Our target was the large ribosomal subunit protein eL30 from Sulfolobus acidocaldarius: MSQSFEGELKTLLRSGKVILGTRKTLKLLKTGKVKGVVVSSTLRQDLKDDIMTFSKFSDIPIYLYKGSGYELGTLCGKPFMVSVIGIVDEGESKILEFIKEVKQ

And our starting design was this 73-residue minibinder: QPEPAGVSLEDGNTVVARYKNGTVLRVEASDREIVREWYEAALDFIDEFPPEAREFQRATAELLREAIALLEQ

Predicted starting complex, target first:
């Protein structure tokens, strides 16, 4: 695939709809409103286990971003660390296609 | 992760948060409501990280709180 995660994330943030944070993402996973999940490398382990479990049962693609919550926050244009991004509407991005390809 | 050094108000309308490694966060007075949203998110997200990684987020929340206070002068 010729797309990059960072490029598709930028497009997602501009044109789509995301939620930031693990607790908000877990809540929306349980209601079926989340189409994909991005997880930073510094997420607390029990929360990572929960995200993985709920996403697997719901057949939601997950991307394990290798950078820290600091780096993910920076990519989101935030001064704070971001543990998880929940994708509600991919907008014009191809981020869901990217995540599914890496999973394969 | 950078360690915070301090917050100051420059030119009456820009808050500058500095980290010990030289990293600088600049926030304009026109963005005060956005800074409040950032503060609340930073505070809310602290416990989503392992204990050893929380100090940066806690410090960032404190810097944002101080930024809000300076912008409200």
């Amino acid at each position: 695939m010729s797309q990059s995660f960072e490029g598709e994330l930028k497009t997602l943030l501009r044109s789509g709809k995301v939620i930031l944070g693990t607790r908000k993402t877990l809540k929306l996973l349980k209601t079926g409103k989340v189409k994909g999940v991005v997880v930073s490398s510094t997420l607390r382990q029990d929360l990572k286990d929960d995200i993985m479990t709920f996403s697997k049962f719901s057949d939601i693609p997950i991307y394990l971003y290798k950078g820290s919550g600091y780096e993910l926050g920076t990519l989101c244009g935030k001064p704070f660390m971001v543990s998880v991004i929940g994708i509600v509407d991919e907008g014009e991005s191809k981020i869901l296609e990217f995540i599914k390809e890496v999973k394969q | 992760q950078p360690e915070p050094a301090g917050v100051s108000l420059e030119d009456g309308n820009t808050v500058v948060a500095r980290y010990k490694n030289g990293t600088v966060l600049r926030v304009e007075a026109s963005d005060r409501e956005i800074v409040r949203e950032w503060y609340e998110a930073a505070l809310d997200f602290i416990d989503e990280f392992p204990p050893e990684a929380r100090e940066f987020q806690r410090a960032t929340a404190e810097l944002l709180r101080e930024a809000i206070a300076l912008l409200e002068q």

Let's get our bearings at the site. The target's P79, F80 and M81 formed a hydrophobic stretch of loop, met by binder residues including W38 and F45 from helix 1 and Q57 from helix 2. The target's T22, T42, R44 and S83 offered more polar company to the end of helix 1 and the loop after it. Every structure and binding outcome here was computed, and none was measured.

## Round 1: P2L and F49Q

In the presence of the binder loop changes P2L and F49Q, predicted binding was diminished. Binder P2 had rested on target Y70, where leucine found no steady contact. Binder F49 had touched target T42, G69, M81, V82 and S83; glutamine kept M81 and hydrogen-bonded to S83. Either change could have been responsible, and neither was kept.

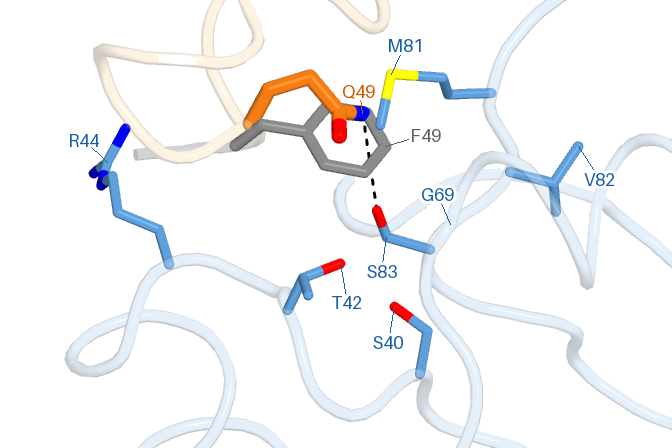
F49Q, with the old side chain gray, the new one orange, and target residues including T42, M81 and S83 blue. Here and below, any dashes link polar atoms that lie close in one sampled model; the text goes by what most predictions agree on, which may be fewer bonds.

## Round 2: Q1V and F49Y

As far as predicted binding went, Q1V with F49Y was detrimental. The binder's first residue only grazed the target either way. Tyrosine at 49 reached target M81 and hydrogen-bonded to S83, but gave up phenylalanine's other contacts. The pose also shifted, and binder L25 and W38 came off target P79. Perhaps the added hydroxyl was hard to accommodate.

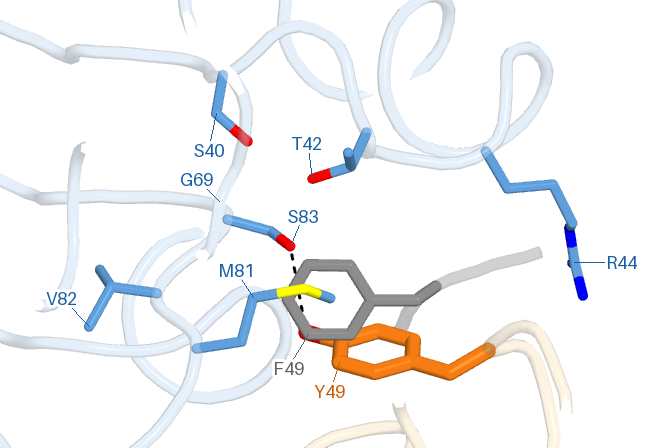
F49Y beside target T42, M81 and S83.

## Round 3: A41E, F45Q and F49Q

Given A41E, F45Q and F49Q, the variant was expected to fall short of the starting design. In helix 1, binder E41 added a salt bridge to target K78, while binder Q45 gained hydrogen bonds to target S83 but lost F80. Binder Q49 touched only target M81. The new polar bonds may not have repaid the loss of aromatic packing.

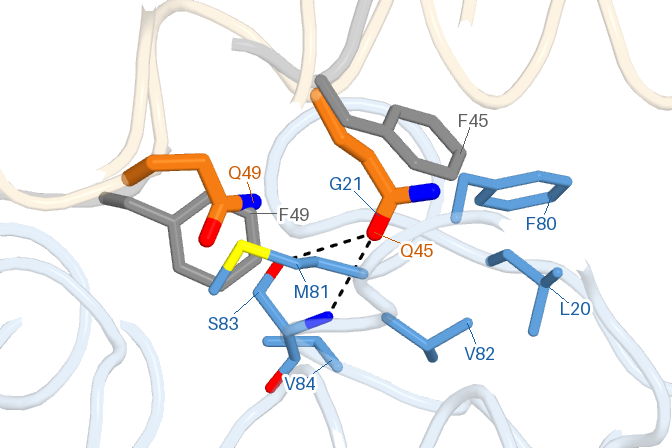
F45Q and F49Q with target L20, G21, F80, M81 and S83.

## Round 4: D47Q and R54W

So here's the deal with D47Q and R54W: the variant was predicted to bind worse. Tryptophan in helix 2 removed a positive charge near target R44, but made no lasting contact. Glutamine in helix 1 kept the backbone hydrogen bond to target R44 and lost the salt bridge to R23. That bridge may have outweighed any relief from repulsion. The starting design stayed.

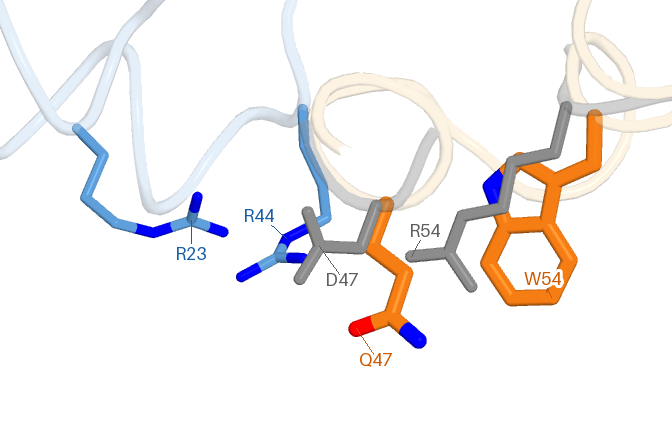
D47Q and R54W near target R23 and R44.

## Round 5: A17L and V27F

With A17L and V27F present, modelled binding was slightly enhanced. These positions, on binder strands 2 and 3, had made no steady target contact. Now F27 lay against target P79, and binder L17 just brushed it. Aromatic rings pack well on proline, which plausibly helped, although binder P2 left target Y70. Both changes went forward.

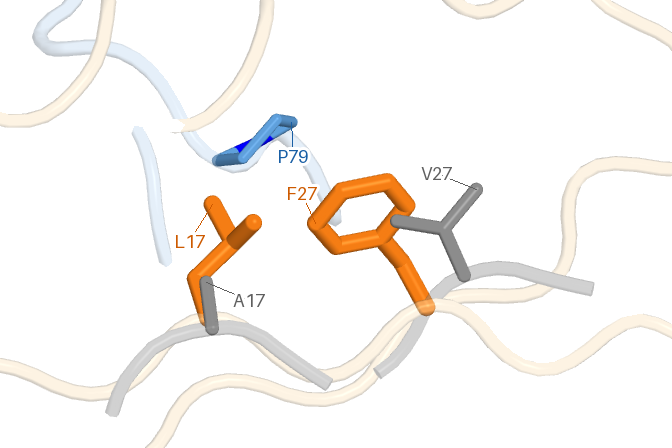
V27F and A17L near target P79, with the old binder laid onto the new pose.

## Round 6: I34E and P50T

For predicted binding, I34E with P50T was beneficial. The binder's loop proline had only skimmed the target, whereas threonine packed against target T42 and made a backbone-to-backbone hydrogen bond with it. Proline lacks a backbone NH, so replacing it may have made that bond possible. Binder E34, in helix 1, came lightly into contact with target K78. The pair was carried forward.

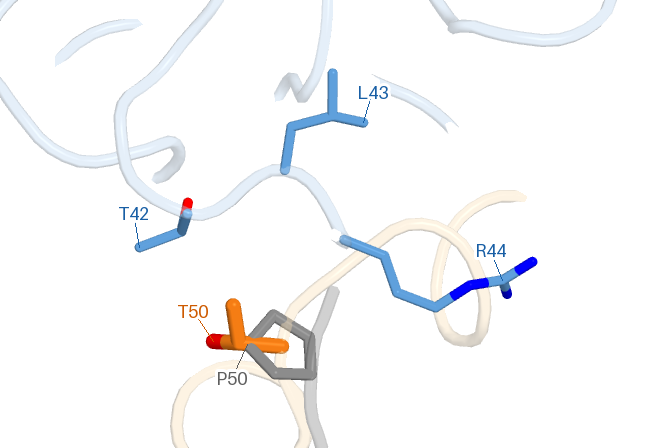
P50T alongside target T42, L43 and R44.

## Round 7: T50P and Q57L

Given T50P and Q57L, binding was expected to fall below that of the best design so far. Restoring proline removed the backbone bond to target T42. Leucine at binder position 57 still touched target M81, but lost glutamine's hydrogen bond to that residue's backbone and its contact with F80. Either loss could explain the decline.

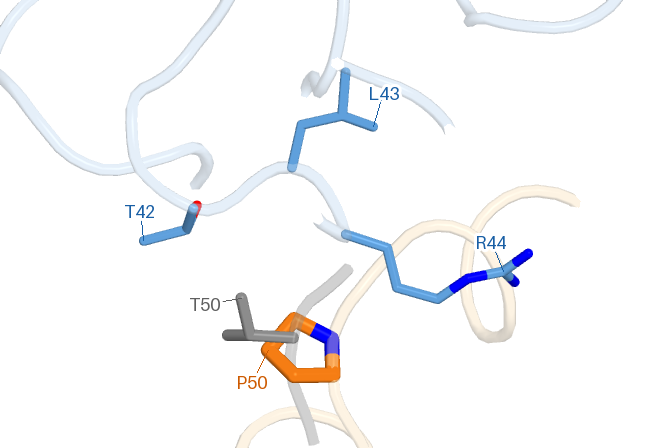
T50P alongside target T42, L43 and R44.

## Round 8: F27N and E48D

Here's how F27N with E48D came out: predicted binding was slightly better. Binder N27 stayed on target P79 and hydrogen-bonded to the backbone of G77. At the end of helix 1, the shorter D48 retained bonds to target T22, R44 and S83 but lost those to R23. The contacts didn't clearly explain the small net gain. Both changes were kept.

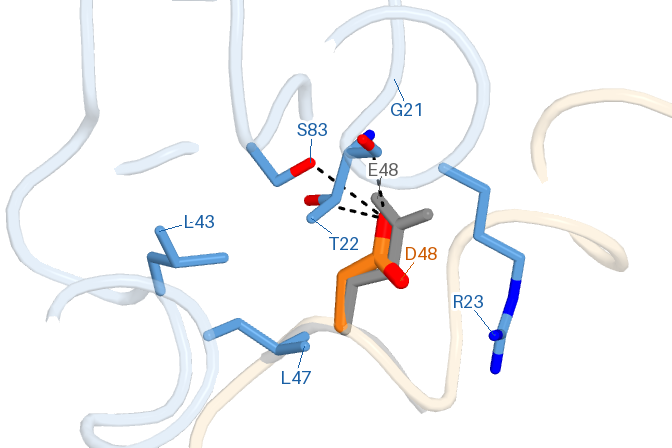
E48D among target T22, R23, L47 and S83.

## Round 9: T50S and F56Y

In the presence of T50S and F56Y, computed binding appeared essentially unaffected. Serine preserved the backbone bond to target T42 without threonine's packing, suggesting that the backbone mattered more here. In helix 2, tyrosine touched target Y70 and M81 just as phenylalanine had. Neither change was taken up.

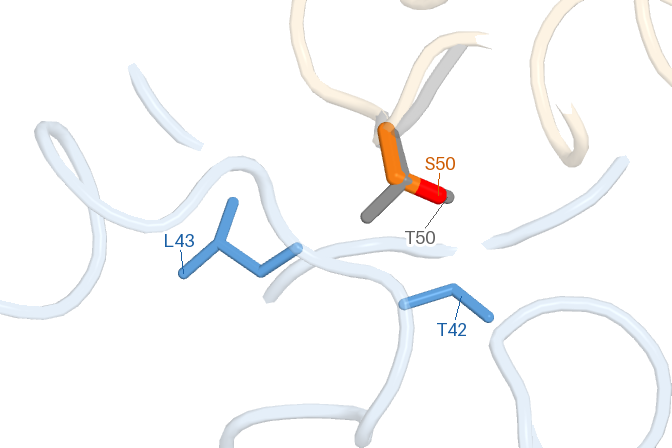
T50S next to target T42 and L43.

## Round 10: N27S and F45Y

As far as predicted binding went, N27S with F45Y was strongly detrimental. Yet serine kept asparagine's contacts with target G77 and P79, and tyrosine still met target L20, G21 and F80, adding a hydrogen bond to L20's backbone. Elsewhere, binder D48 left target L47, and binder L64 left target P79. Burying a hydroxyl may have been costly, but the contacts didn't explain so large a drop.

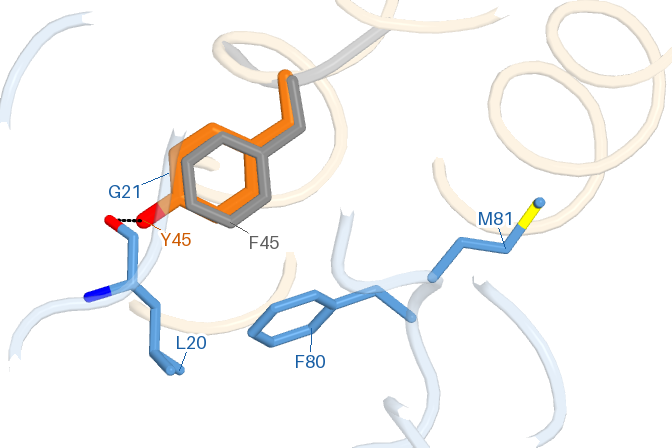
F45Y with target L20, G21 and F80.

## Round 11: F56V and Q57Y

Given F56V and Q57Y, expected binding fell far short of the best design so far. These helix 2 positions had covered target Y70, F80 and M81, with glutamine bonding to M81's backbone. The variant couldn't be placed reliably, so its contacts were unknown. Shrinking one side chain while enlarging its neighbor may have spoiled the fit.

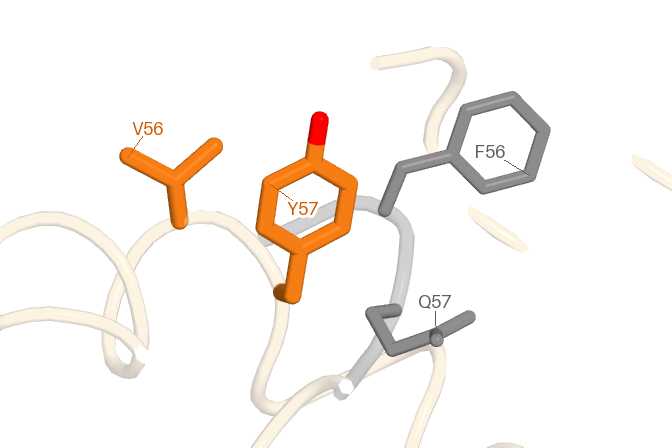
Q57Y and F56V, with the old binder laid onto the new pose.

## Round 12: W38M, F45V and Q57W

So here's the deal with W38M, F45V and Q57W: predicted binding was far worse. Two helix 1 aromatics that had met target F80 were gone, as was the glutamine that bonded to target M81. No trustworthy pose emerged, so we could only infer that the binder no longer matched this loop.

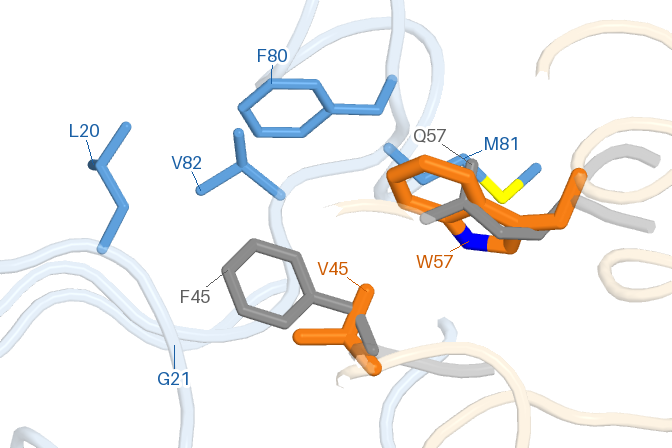
Q57W and F45V with target L20, F80 and M81.

## Round 13: L17G, Y19I and D48L

With L17G, Y19I and D48L present, modelled binding was greatly diminished, and the binder's placement was uncertain. Leucine couldn't supply aspartate's side-chain hydrogen bonds around target T22 and S83. Binder L17 and Y19 had only grazed target P79, though glycine might also have destabilized strand 2.

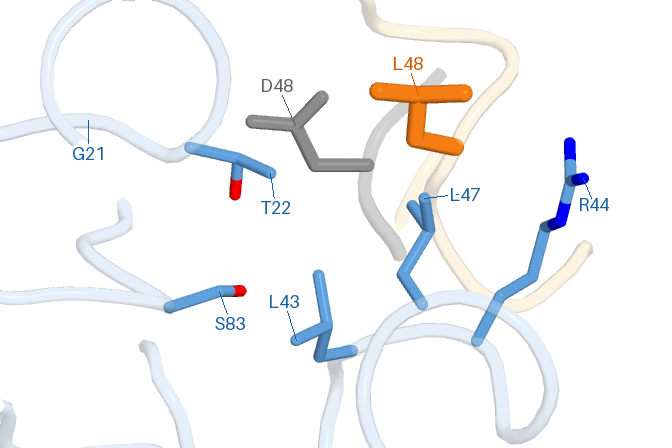
D48L among target T22, R44, L47 and S83.

## Round 14: N27F and W38R

For predicted binding, N27F with W38R was highly detrimental. Binder F27 touched target P79 without asparagine's bond to G77. Binder R38 still reached target P79 and F80, but brought a charge to that hydrophobic surface. Since F27 had served in earlier leading designs, arginine was the likelier cause, though it wasn't tested alone.

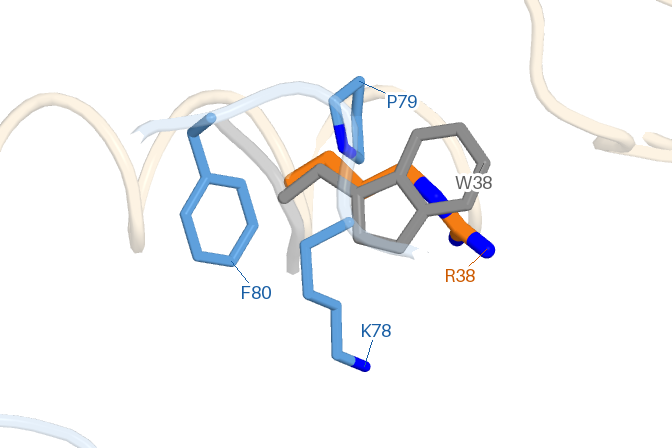
W38R beside target K78, P79 and F80.

## Round 15: N27F, D48E and F49Q

Given N27F, D48E and F49Q, the variant was expected to surpass the best design so far in binding. Phenylalanine traded a hydrogen bond for packing across target G77, K78 and P79, and glutamate maintained bonds to target T22 and R44. Binder Q49 stayed on target M81 and hydrogen-bonded to T42 and S83, where the ring had only packed. All three changes were kept.

Notice that two of them undid round 8, leaving F49Q as the only difference from the round 6 design. So glutamine was favored in this setting, despite rounds 1 and 3. Perhaps binder T50 positioned the loop for it, or its earlier companion changes had masked a benefit.

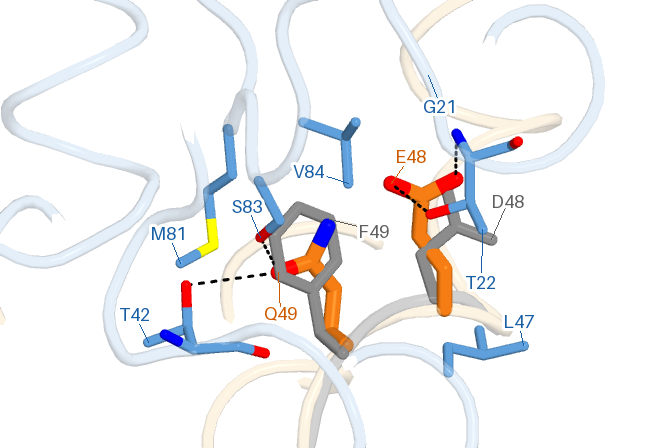
D48E and F49Q with target T22, T42, M81 and S83.

## Round 16: Y19I and T50G

Here's how Y19I with T50G came out: it was predicted to bind worse. Isoleucine on strand 2 still met target Y70, and glycine kept the backbone bond to target T42. Threonine's packing was lost, but serine had lost that too without evident cost. A floppier loop or the smaller side chain at 19 might have been responsible. Neither change was kept.

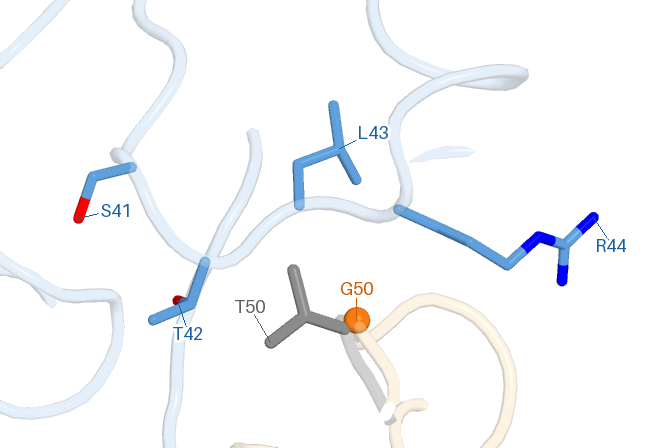
T50G near target S41, T42, L43 and R44.

## The design and the site

The best design overall came from round 15. It carried A17L, V27F, I34E, F49Q and P50T, had a confidently modelled interface, and was predicted to bind far better than the start.

Here is its sequence: QPEPAGVSLEDGNTVVLRYKNGTVLRFEASDREEVREWYEAALDFIDEQTPEAREFQRATAELLREAIALLEQ

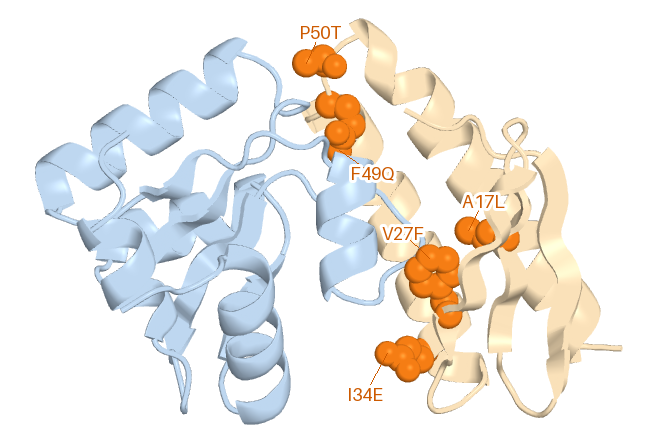
The whole final complex, with the target pale blue, the binder pale orange, and side chains that differ from the start as orange spheres.

So what did this target want? Around its P79 and F80, the predictions favored hydrophobic cover from binder F27, W38 and F45, though asparagine was workable at 27. They favored glutamine at binder position 57, bonding to target M81's backbone. Binder E34 paired with target K78 in the final model, but its contribution was never isolated.

Along the polar side, the predictions favored an acidic residue at binder position 48 for target T22, glutamine at 49 for target T42 and S83, and threonine or serine at 50 for T42's backbone. Aspartate at binder position 47 seemed worth retaining.

As for what to avoid, remember that changes came in groups. With that caution, the predictions argued against arginine at binder position 38, replacing the phenylalanine at 45, leucine at 48, tyrosine at 49, proline or glycine at 50, and leucine or an aromatic at 57.